# Editing an antibody against a Leptospira leucine-rich repeat protein

The starting design is an antibody Fv that sits across strands and neighbouring loops of its target, a leucine-rich repeat protein from Leptospira kirschneri. Every structure and every effect on binding described here is predicted by computer, not measured.

Target sequence: MTRIPNIRSLDGLSLCSSLLDLRVDSCKKIISLNGIENCIALNILSMIGLKLESLEPIRNLKRLEYVVFAGGTRISNRVDVLYNLPLLRELIVPKHAHLDLSRFPEGCNVRVVN

Starting design: VH: EVQLVESGGGLVQPKGSLKLSCAASGFSFGYRLMNWVRQAPGKGLEWVARIYSKMFESVTYYADSVKDRFTISRDDSQSMLYLQMNNLKTEDTAMYYCVRSSSRYWGQGTSVTVSS VL: DIQMTQSPASLSASVGETVTITCRASGNIKGWLAWFQQKQGKSPQLLVYNTNYLADGVPSRFSGSGSGTQYSLKINSLQPEDFGSYYCQHVGRSSDTFGGGTKLEIK

Structure prediction before any mutation:
Amino acid sequence: MTRIPNIRSLDGLSLCSSLLDLRVDSCKKIISLNGIENCIALNILSMIGLKLESLEPIRNLKRLEYVVFAGGTRISNRVDVLYNLPLLRELIVPKHAHLDLSRFPEGCNVRVVN
Amino acid sequence: EVQLVESGGGLVQPKGSLKLSCAASGFSFGYRLMNWVRQAPGKGLEWVARIYSKMFESVTYYADSVKDRFTISRDDSQSMLYLQMNNLKTEDTAMYYCVRSSSRYWGQGTSVTVSS
Amino acid sequence: DIQMTQSPASLSASVGETVTITCRASGNIKGWLAWFQQKQGKSPQLLVYNTNYLADGVPSRFSGSGSGTQYSLKINSLQPEDFGSYYCQHVGRSSDTFGGGTKLEIK
Repeated sequence: MTRIPNIRSLDGLSLCSSLLDLRVDSCKKIISLNGIENCIALNILSMIGLKLESLEPIRNLKRLEYVVFAGGTRISNRVDVLYNLPLLRELIVPKHAHLDLSRFPEGCNVRVVN
Repeated sequence: EVQLVESGGGLVQPKGSLKLSCAASGFSFGYRLMNWVRQAPGKGLEWVARIYSKMFESVTYYADSVKDRFTISRDDSQSMLYLQMNNLKTEDTAMYYCVRSSSRYWGQGTSVTVSS
Repeated sequence: DIQMTQSPASLSASVGETVTITCRASGNIKGWLAWFQQKQGKSPQLLVYNTNYLADGVPSRFSGSGSGTQYSLKINSLQPEDFGSYYCQHVGRSSDTFGGGTKLEIK
């Protein structure tokens, strides 16, 4: 999975407990990650060119290993949930998120992009 | 389901070379950092090398014991991880494991014996 | 590089006993420590990651704890299938370090 054009949120994913890989590209209408919290097996999350209100819905996705917020993606609130993802190894975030990189374990490779 | 299958091990003389391969399946290989880990007979585990994903420029790191002799590489189009081992020494004798990121998935290993 | 000192190197215990294995890091590793079990002739299997998260399928009699430089794996009510070798691992950006291992023998 896949591109999800023309939706405001990820509510349709509420039953996707076995989903491993979610990549959302150029879905300009998405403003909420609600529904993603049920994707408890998720390893890969890539969000390109989105305007996200909050990262709170990913707080308990403890299997995330690879997370990308790039391509002009903006995140309004709750970027701090990223500090507590226990398997996170590769992270790309926009500069405006103002994350404190010292809060990530040495094993988490973080890249900051414009 | 995740599978990692190593190959390319064998008997080689000191100062020789071998290239190990790891065929990966059941996951998005190009989105994962990968490692080689080895275990000498009767000894503990030793990390050998790491290669990051393409989005992290496939940056590589090596244990001091193998630096400048071993080269880790990947072919994301074929879902393959490699370890080129040059100028082999008897202390490189070990089982070599292909290991995916968080160390949750290990191959079964391929045996390398360096002996005159 | 972080150095990991694992103790004890070997351990014998009876079925039903509780055992504890420890790892000390040469610097603060912020809880990024894993524990592995290895049966003879087999690949290592992940038991615990990030200090105290149990891997899928691992019995609840296993638990991890620690912070900073001191970490432990505890096995409650030891079972016959628990014998084998145990390793801790620190995961870094540029290198990983395993502890020296603990051979657990059941009497």

H: and L: mark the antibody's heavy and light chains, and unprefixed residues belong to the target. Numbering is sequential along each chain.

CDR-H1 reaches Asp21, Arg23 and Ile44, CDR-H2 covers the strand around Glu90, and CDR-H3 faces Glu65. The light chain meets the loops around Pro86 and Glu106. Each step is compared with the parent sequence, the best design so far.

## Step 1

What happens on changing H:leucine 33 to phenylalanine and H:arginine 100 to histidine?

The pair is predicted to be strongly deleterious, leaving no reliable binding pose. In the parent, H:Leu33 packs against Arg89 and Glu90, and its backbone hydrogen-bonds to Glu90, while H:Arg100 only grazes Asn43 and Glu65. A bulkier ring might disturb that backbone bond, but either edit could be responsible.

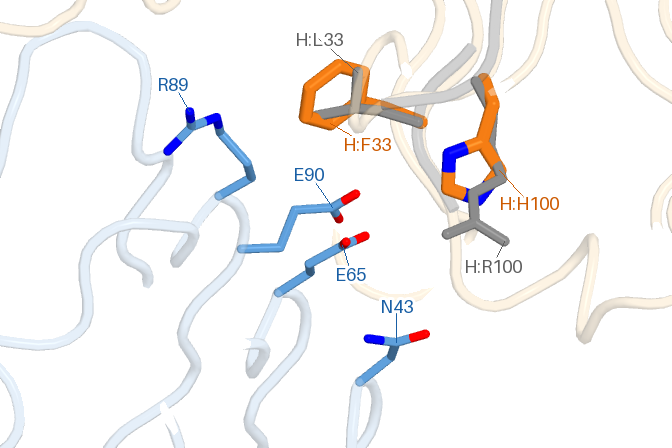
H:Leu33 to Phe and H:Arg100 to His near Asn43, Glu65, Arg89 and Glu90, with old side chains gray, new ones orange and target residues blue. In every panel, a dashed line is a polar contact in that particular model; the text follows the consensus of the predictions, so the two can differ.

## Step 2

How does the design fare with H:arginine 50 to lysine and H:serine 101 to valine?

Predicted affinity is far lower, and the pose becomes uncertain. Lysine keeps the positive charge that H:Arg50 holds near Arg89, so any repulsion probably remains. Valine lacks the hydroxyl with which H:Ser101 hydrogen-bonds to Glu65, a plausible cost.

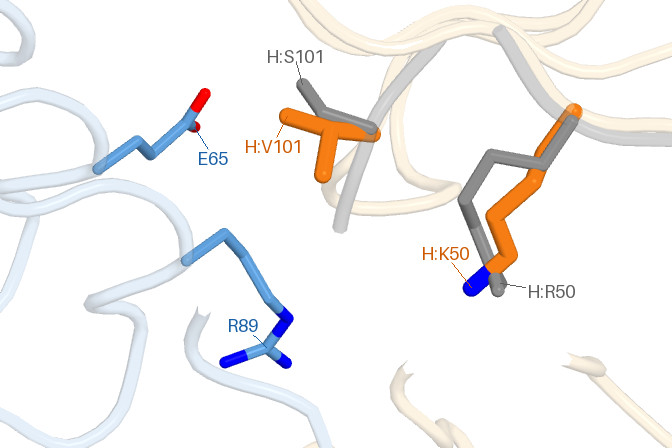
H:Ser101 to Val and H:Arg50 to Lys, with Glu65 and Arg89.

## Step 3

What follows from L:arginine 93 to phenylalanine?

This edit brings a large predicted loss, with no dependable pose. L:Arg93 lies against Glu106 and Asn109 and forms a backbone-to-backbone hydrogen bond with Glu106. This polar, acidic spot may suit a flexible, positive side chain better than a rigid hydrophobic ring.

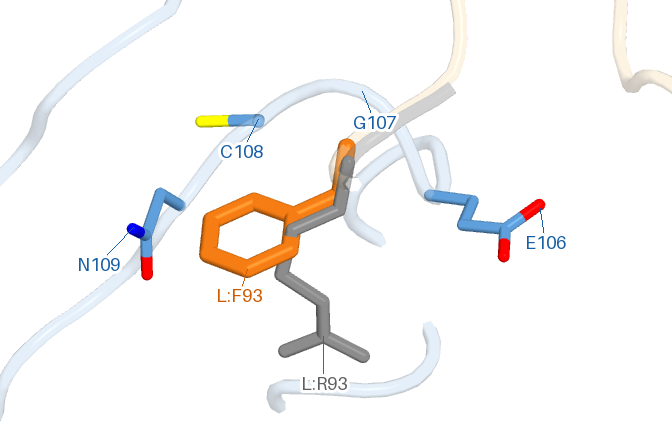
L:Arg93 to Phe, overlaid on the parent's pose, beside Glu106 and Asn109.

## Step 4

What is the effect of H:arginine 32 to tyrosine with H:serine 102 to glutamate?

Together they are predicted to be highly deleterious, and the antibody cannot be placed with confidence. H:Arg32 hydrogen-bonds to Asn43, packs on Ile44 and forms a salt bridge with Glu65. H:Ser102 also hydrogen-bonds to Glu65, so the edits remove a positive partner and introduce a negative neighbour, which may repel it.

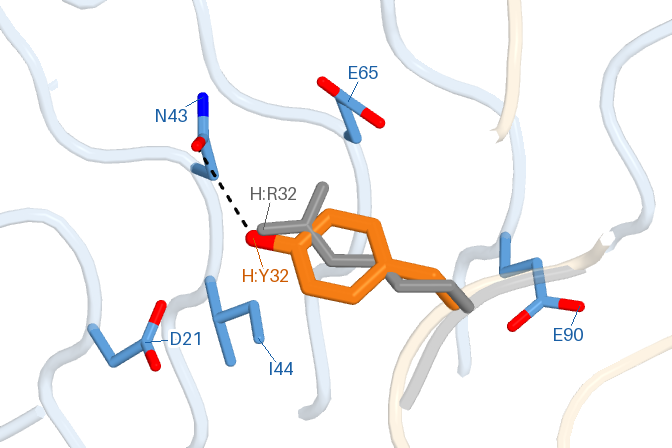
H:Arg32 to Tyr near Asn43, Ile44 and Glu65.

## Step 5

What comes of H:phenylalanine 56 to methionine and H:serine 101 to arginine?

The result is a steep predicted loss and an unresolved pose. The H:Phe56 ring rests on Glu90, Leu91, Ile92, Asn109 and Arg111, a broad surface that methionine may cover poorly. Arginine could in principle pair with Glu65, but may be too long for serine's place.

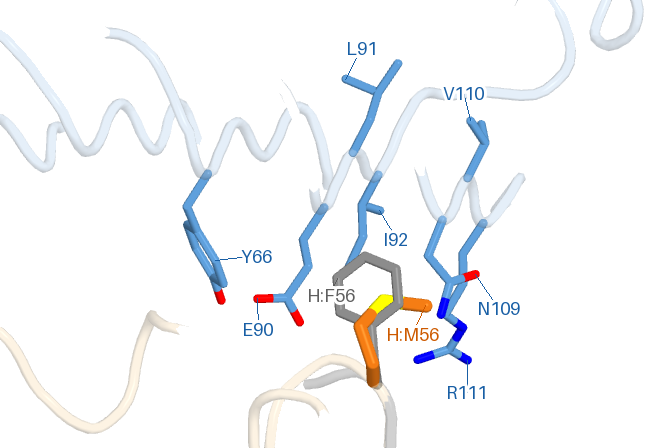
H:Phe56 to Met, overlaid on the parent's pose, with Glu90, Leu91, Ile92, Asn109 and Arg111.

## Step 6

How do H:methionine 55 to glycine and H:serine 101 to tryptophan affect the design?

Predicted affinity falls sharply, and no convincing pose emerges. H:Met55 packs on Tyr66 and Ile92, with a backbone hydrogen bond to Arg111. Glycine offers no side chain for that packing, while tryptophan puts a large ring where a small hydroxyl meets Glu65. Either could explain the result.

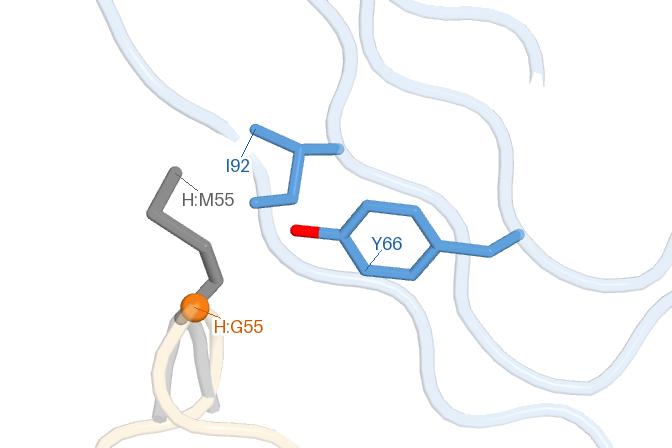
H:Met55 to Gly beside Tyr66 and Ile92.

## Step 7

What about H:leucine 33 to asparagine with H:glutamate 57 to aspartate?

This combination is predicted to be strongly deleterious, again without a reliable pose. H:Glu57 has no steady target contact, so suspicion leans toward position 33. Leucine's shape may fit against Arg89 and Glu90 better than either replacement, though neither is tested alone.

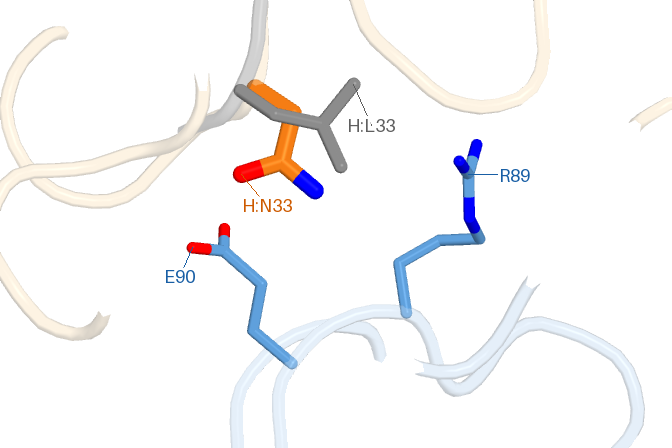
H:Leu33 to Asn, overlaid on the parent's pose, near Arg89 and Glu90.

## Step 8

What results from H:serine 102 to asparagine and L:valine 91 to aspartate?

The pair is predicted to be neutral, so the parent sequence stays. H:Asn102 keeps the hydrogen bond to Glu65, adds one to the Leu87 backbone and packs on Glu65, Leu87 and Arg89. L:Asp91 forms a salt bridge with Arg89, which valine only brushes. However, H:Arg104 loses its salt bridge with Glu65, and the changes may cancel out.

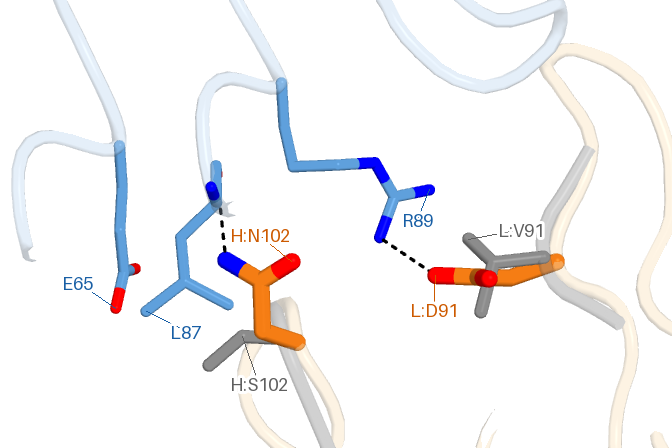
H:Ser102 to Asn and L:Val91 to Asp, with Glu65, Leu87 and Arg89.

## Step 9

How does H:phenylalanine 56 to arginine fare alongside L:histidine 90 to asparagine?

Predicted affinity is much lower, with the pose in doubt. L:His90 only skims Glu106, whereas H:Phe56 packs extensively. Replacing that ring with a charged side chain beside Ile92 and Arg111 seems the likelier cause.

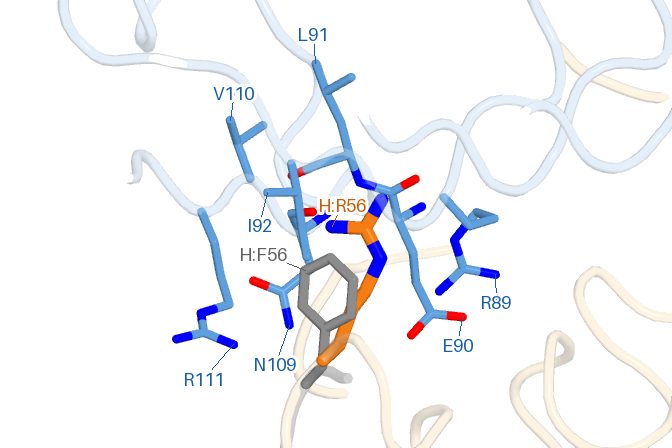
H:Phe56 to Arg, overlaid on the parent's pose, near Glu90, Ile92 and Arg111.

## Step 10

What happens with H:arginine 50 to tryptophan and H:serine 102 to asparagine?

There is a large predicted loss, and no trustworthy pose. Asparagine retains serine's bond to Glu65 in step 8, which casts suspicion on tryptophan. It removes a like charge near Arg89, but its bulk may not fit.

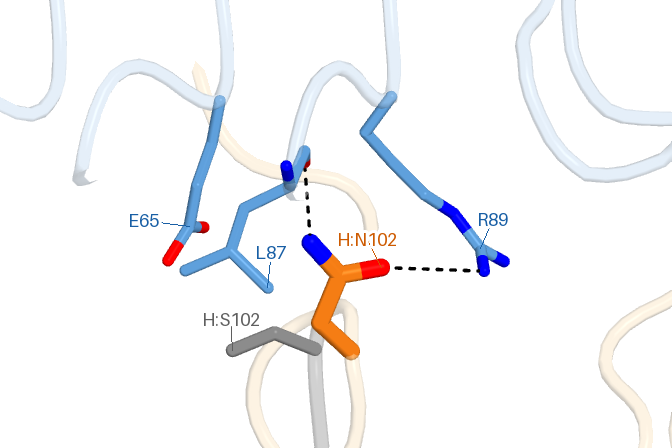
H:Ser102 to Asn among Glu65, Leu87 and Arg89.

## Step 11

What does H:arginine 104 to valine do?

It is predicted to be beneficial, and the variant becomes the parent sequence. H:Arg104 forms a salt bridge with Glu65 and packs on Leu87, but also sits near the positive Arg63. Valine makes no steady target contact. Relief from that repulsion may outweigh the contacts given up.

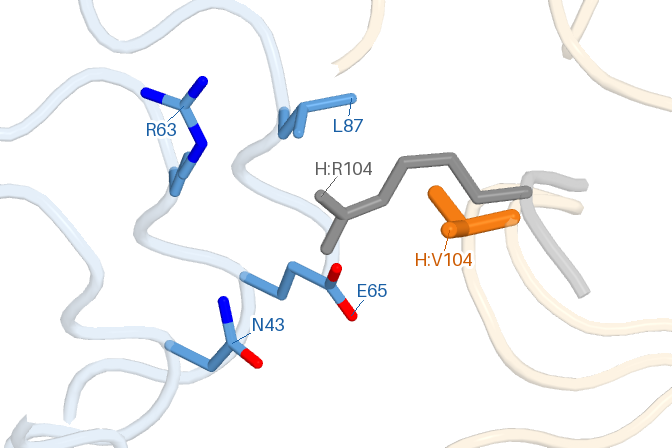
H:Arg104 to Val near Arg63, Glu65 and Leu87.

## Step 12

What follows from H:arginine 32 to isoleucine and L:tyrosine 53 to aspartate?

Predicted affinity is higher, and both edits carry forward. H:Ile32 keeps hydrophobic packing on Ile44 but gives up arginine's bonds to Asn43 and Glu65. L:Asp53 scarcely reaches Pro86, where tyrosine packs.

Elsewhere, H:Arg100 gains a hydrogen bond to Asn43 and H:Tyr52 one to the Gly107 backbone. H:Arg50 no longer sits close to Arg89, and L:Arg93 leaves Asn109. This rearrangement may explain the gain, which cannot be credited to either edit alone. Evidently, a charge at position 32 is dispensable here.

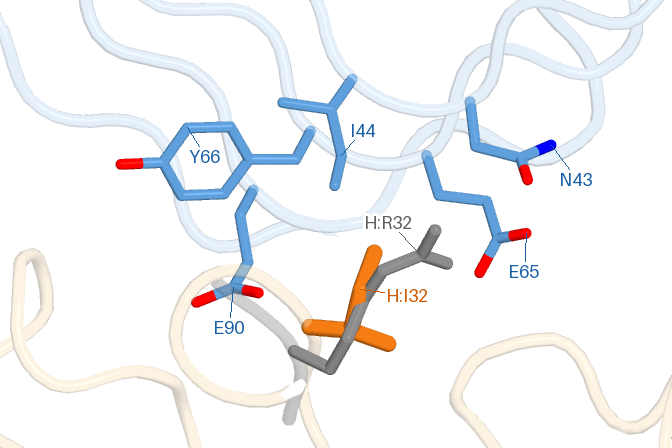
H:Arg32 to Ile beside Asn43, Ile44 and Glu65.

## Step 13

What is the effect of L:glycine 92 to threonine and L:arginine 93 to lysine?

They give a predicted gain, and both join the parent sequence. Threonine packs on Glu106, which glycine hardly reaches. Lysine stays positive and trades arginine's packing on Glu106 for a backbone-to-backbone hydrogen bond with it and packing on Asn109.

L:His90 also gains a hydrogen bond to Glu106, while H:Tyr52 loses its bond to Gly107 and H:Phe56 loses packing on Tyr66. A closer fit around Glu106 is a plausible joint benefit.

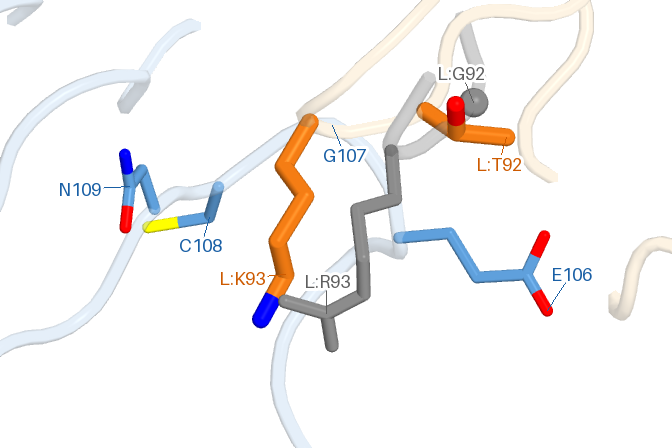
L:Arg93 to Lys and L:Gly92 to Thr, with Glu106, Gly107 and Asn109.

## Step 14

How does H:phenylalanine 56 to valine affect the design?

On its own, it is predicted to be severely deleterious. Phenylalanine spans Glu90, Leu91, Ile92, Asn109 and Arg111, whereas valine only grazes Glu90 and Asn109. Hydrophobicity alone appears insufficient without the ring's reach and broad face.

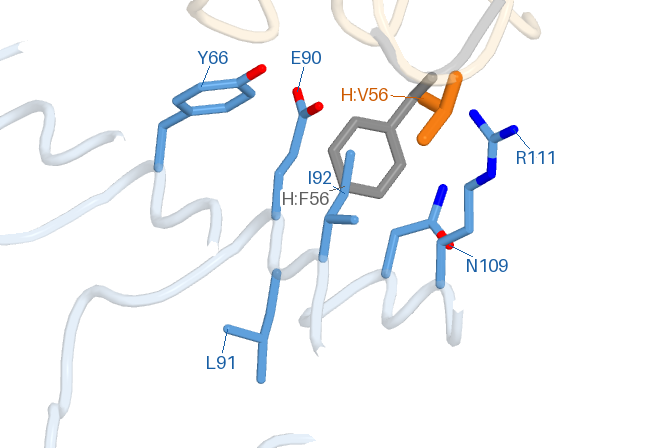
H:Phe56 to Val near Glu90, Leu91, Ile92, Asn109 and Arg111.

## Step 15

What comes of H:serine 53 to leucine with L:threonine 92 to isoleucine?

Predicted affinity is far lower, and the pose is no longer credible. H:Ser53 hydrogen-bonds to Glu90 through both backbone and side chain, and L:Thr92 packs on Glu106. Each edit replaces a small polar residue beside a glutamate with a larger hydrophobic one, so either may hurt.

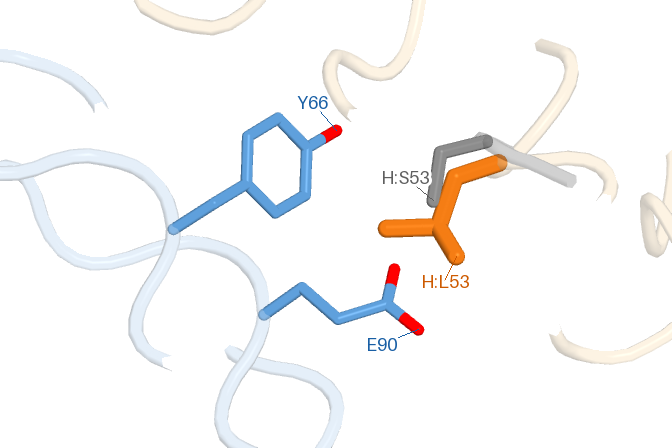
H:Ser53 to Leu beside Tyr66 and Glu90.

## Step 16

How does the design respond to H:serine 28 to arginine and H:serine 101 to aspartate?

It suffers a large predicted loss. H:Arg28 replaces a hydrogen bond to Asp21 with a salt bridge and packing. H:Asp101 packs on and pairs with Arg89, but puts a negative charge beside Glu65, serine's hydrogen-bond partner. H:Tyr31 also loses packing on Arg23, and H:Phe56 on Leu91. Repulsion and poorer packing probably outweigh the new salt bridges.

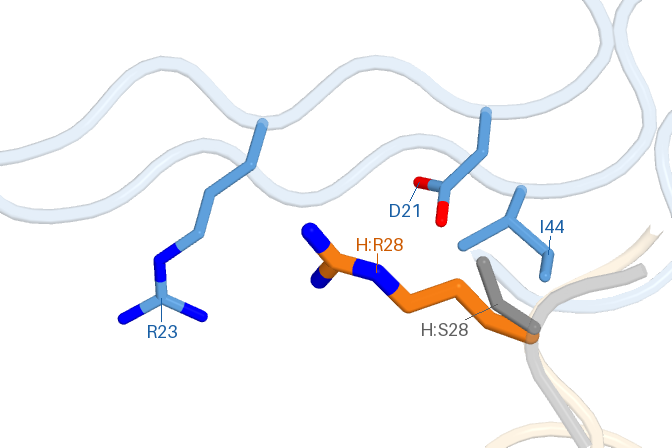
H:Ser28 to Arg with Asp21, Arg23 and Ile44.

## Step 17

What results from H:serine 53 to histidine and H:phenylalanine 56 to lysine?

These edits are predicted to be strongly deleterious, leaving no dependable pose. Histidine may be too large to reproduce serine's bonds to Glu90, and lysine replaces the packing ring with a positive charge near Arg111. Their separate effects are unknown.

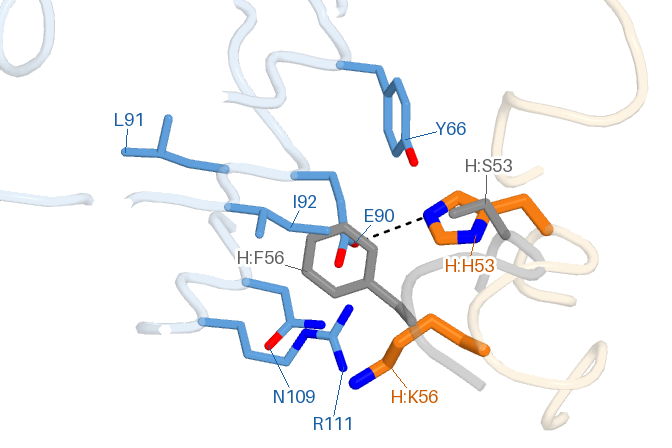
H:Phe56 to Lys and H:Ser53 to His, near Glu90, Ile92 and Arg111.

## What this target wants from a binder

The best design comes from step 13 and carries H:Ile32, H:Val104, L:Asp53, L:Thr92 and L:Lys93. Its predicted affinity is far higher than the starting design's, and its interface is modelled with confidence.

Final design: VH: EVQLVESGGGLVQPKGSLKLSCAASGFSFGYILMNWVRQAPGKGLEWVARIYSKMFESVTYYADSVKDRFTISRDDSQSMLYLQMNNLKTEDTAMYYCVRSSSVYWGQGTSVTVSS VL: DIQMTQSPASLSASVGETVTITCRASGNIKGWLAWFQQKQGKSPQLLVYNTNDLADGVPSRFSGSGSGTQYSLKINSLQPEDFGSYYCQHVTKSSDTFGGGTKLEIK

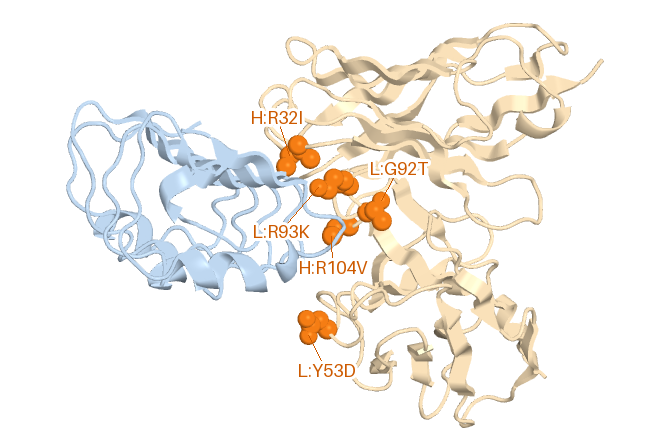
The final complex, with the target pale blue, the binder pale orange and side chains that differ from the start as orange spheres.

Around Glu90 and Ile92, the predictions favor a broad aromatic ring at H:Phe56, hydrophobic packing from H:Leu33 and H:Met55, and a small hydroxyl at H:Ser53. Of these, only position 56 is tested alone.

At Glu65, they favor a small hydrogen-bond donor at H:Ser101, although every replacement there comes with a second edit. In the final model, H:Arg100 supplies a salt bridge to Glu65, while H:Tyr31 and H:Ile32 cover Ile44. Near Arg63, an uncharged residue at H:104 is preferred to arginine.

At Glu106, the favored combination is a small polar L:Thr92 with a flexible, positive L:Lys93, supported by a hydrogen bond from L:His90.

The predictions argue against shrinking H:Phe56, putting phenylalanine at L:93, crowding H:Ser53 or H:Ser101, and placing acidic side chains beside Glu65. An added salt bridge is no assurance of higher predicted affinity, especially when a like charge lies nearby.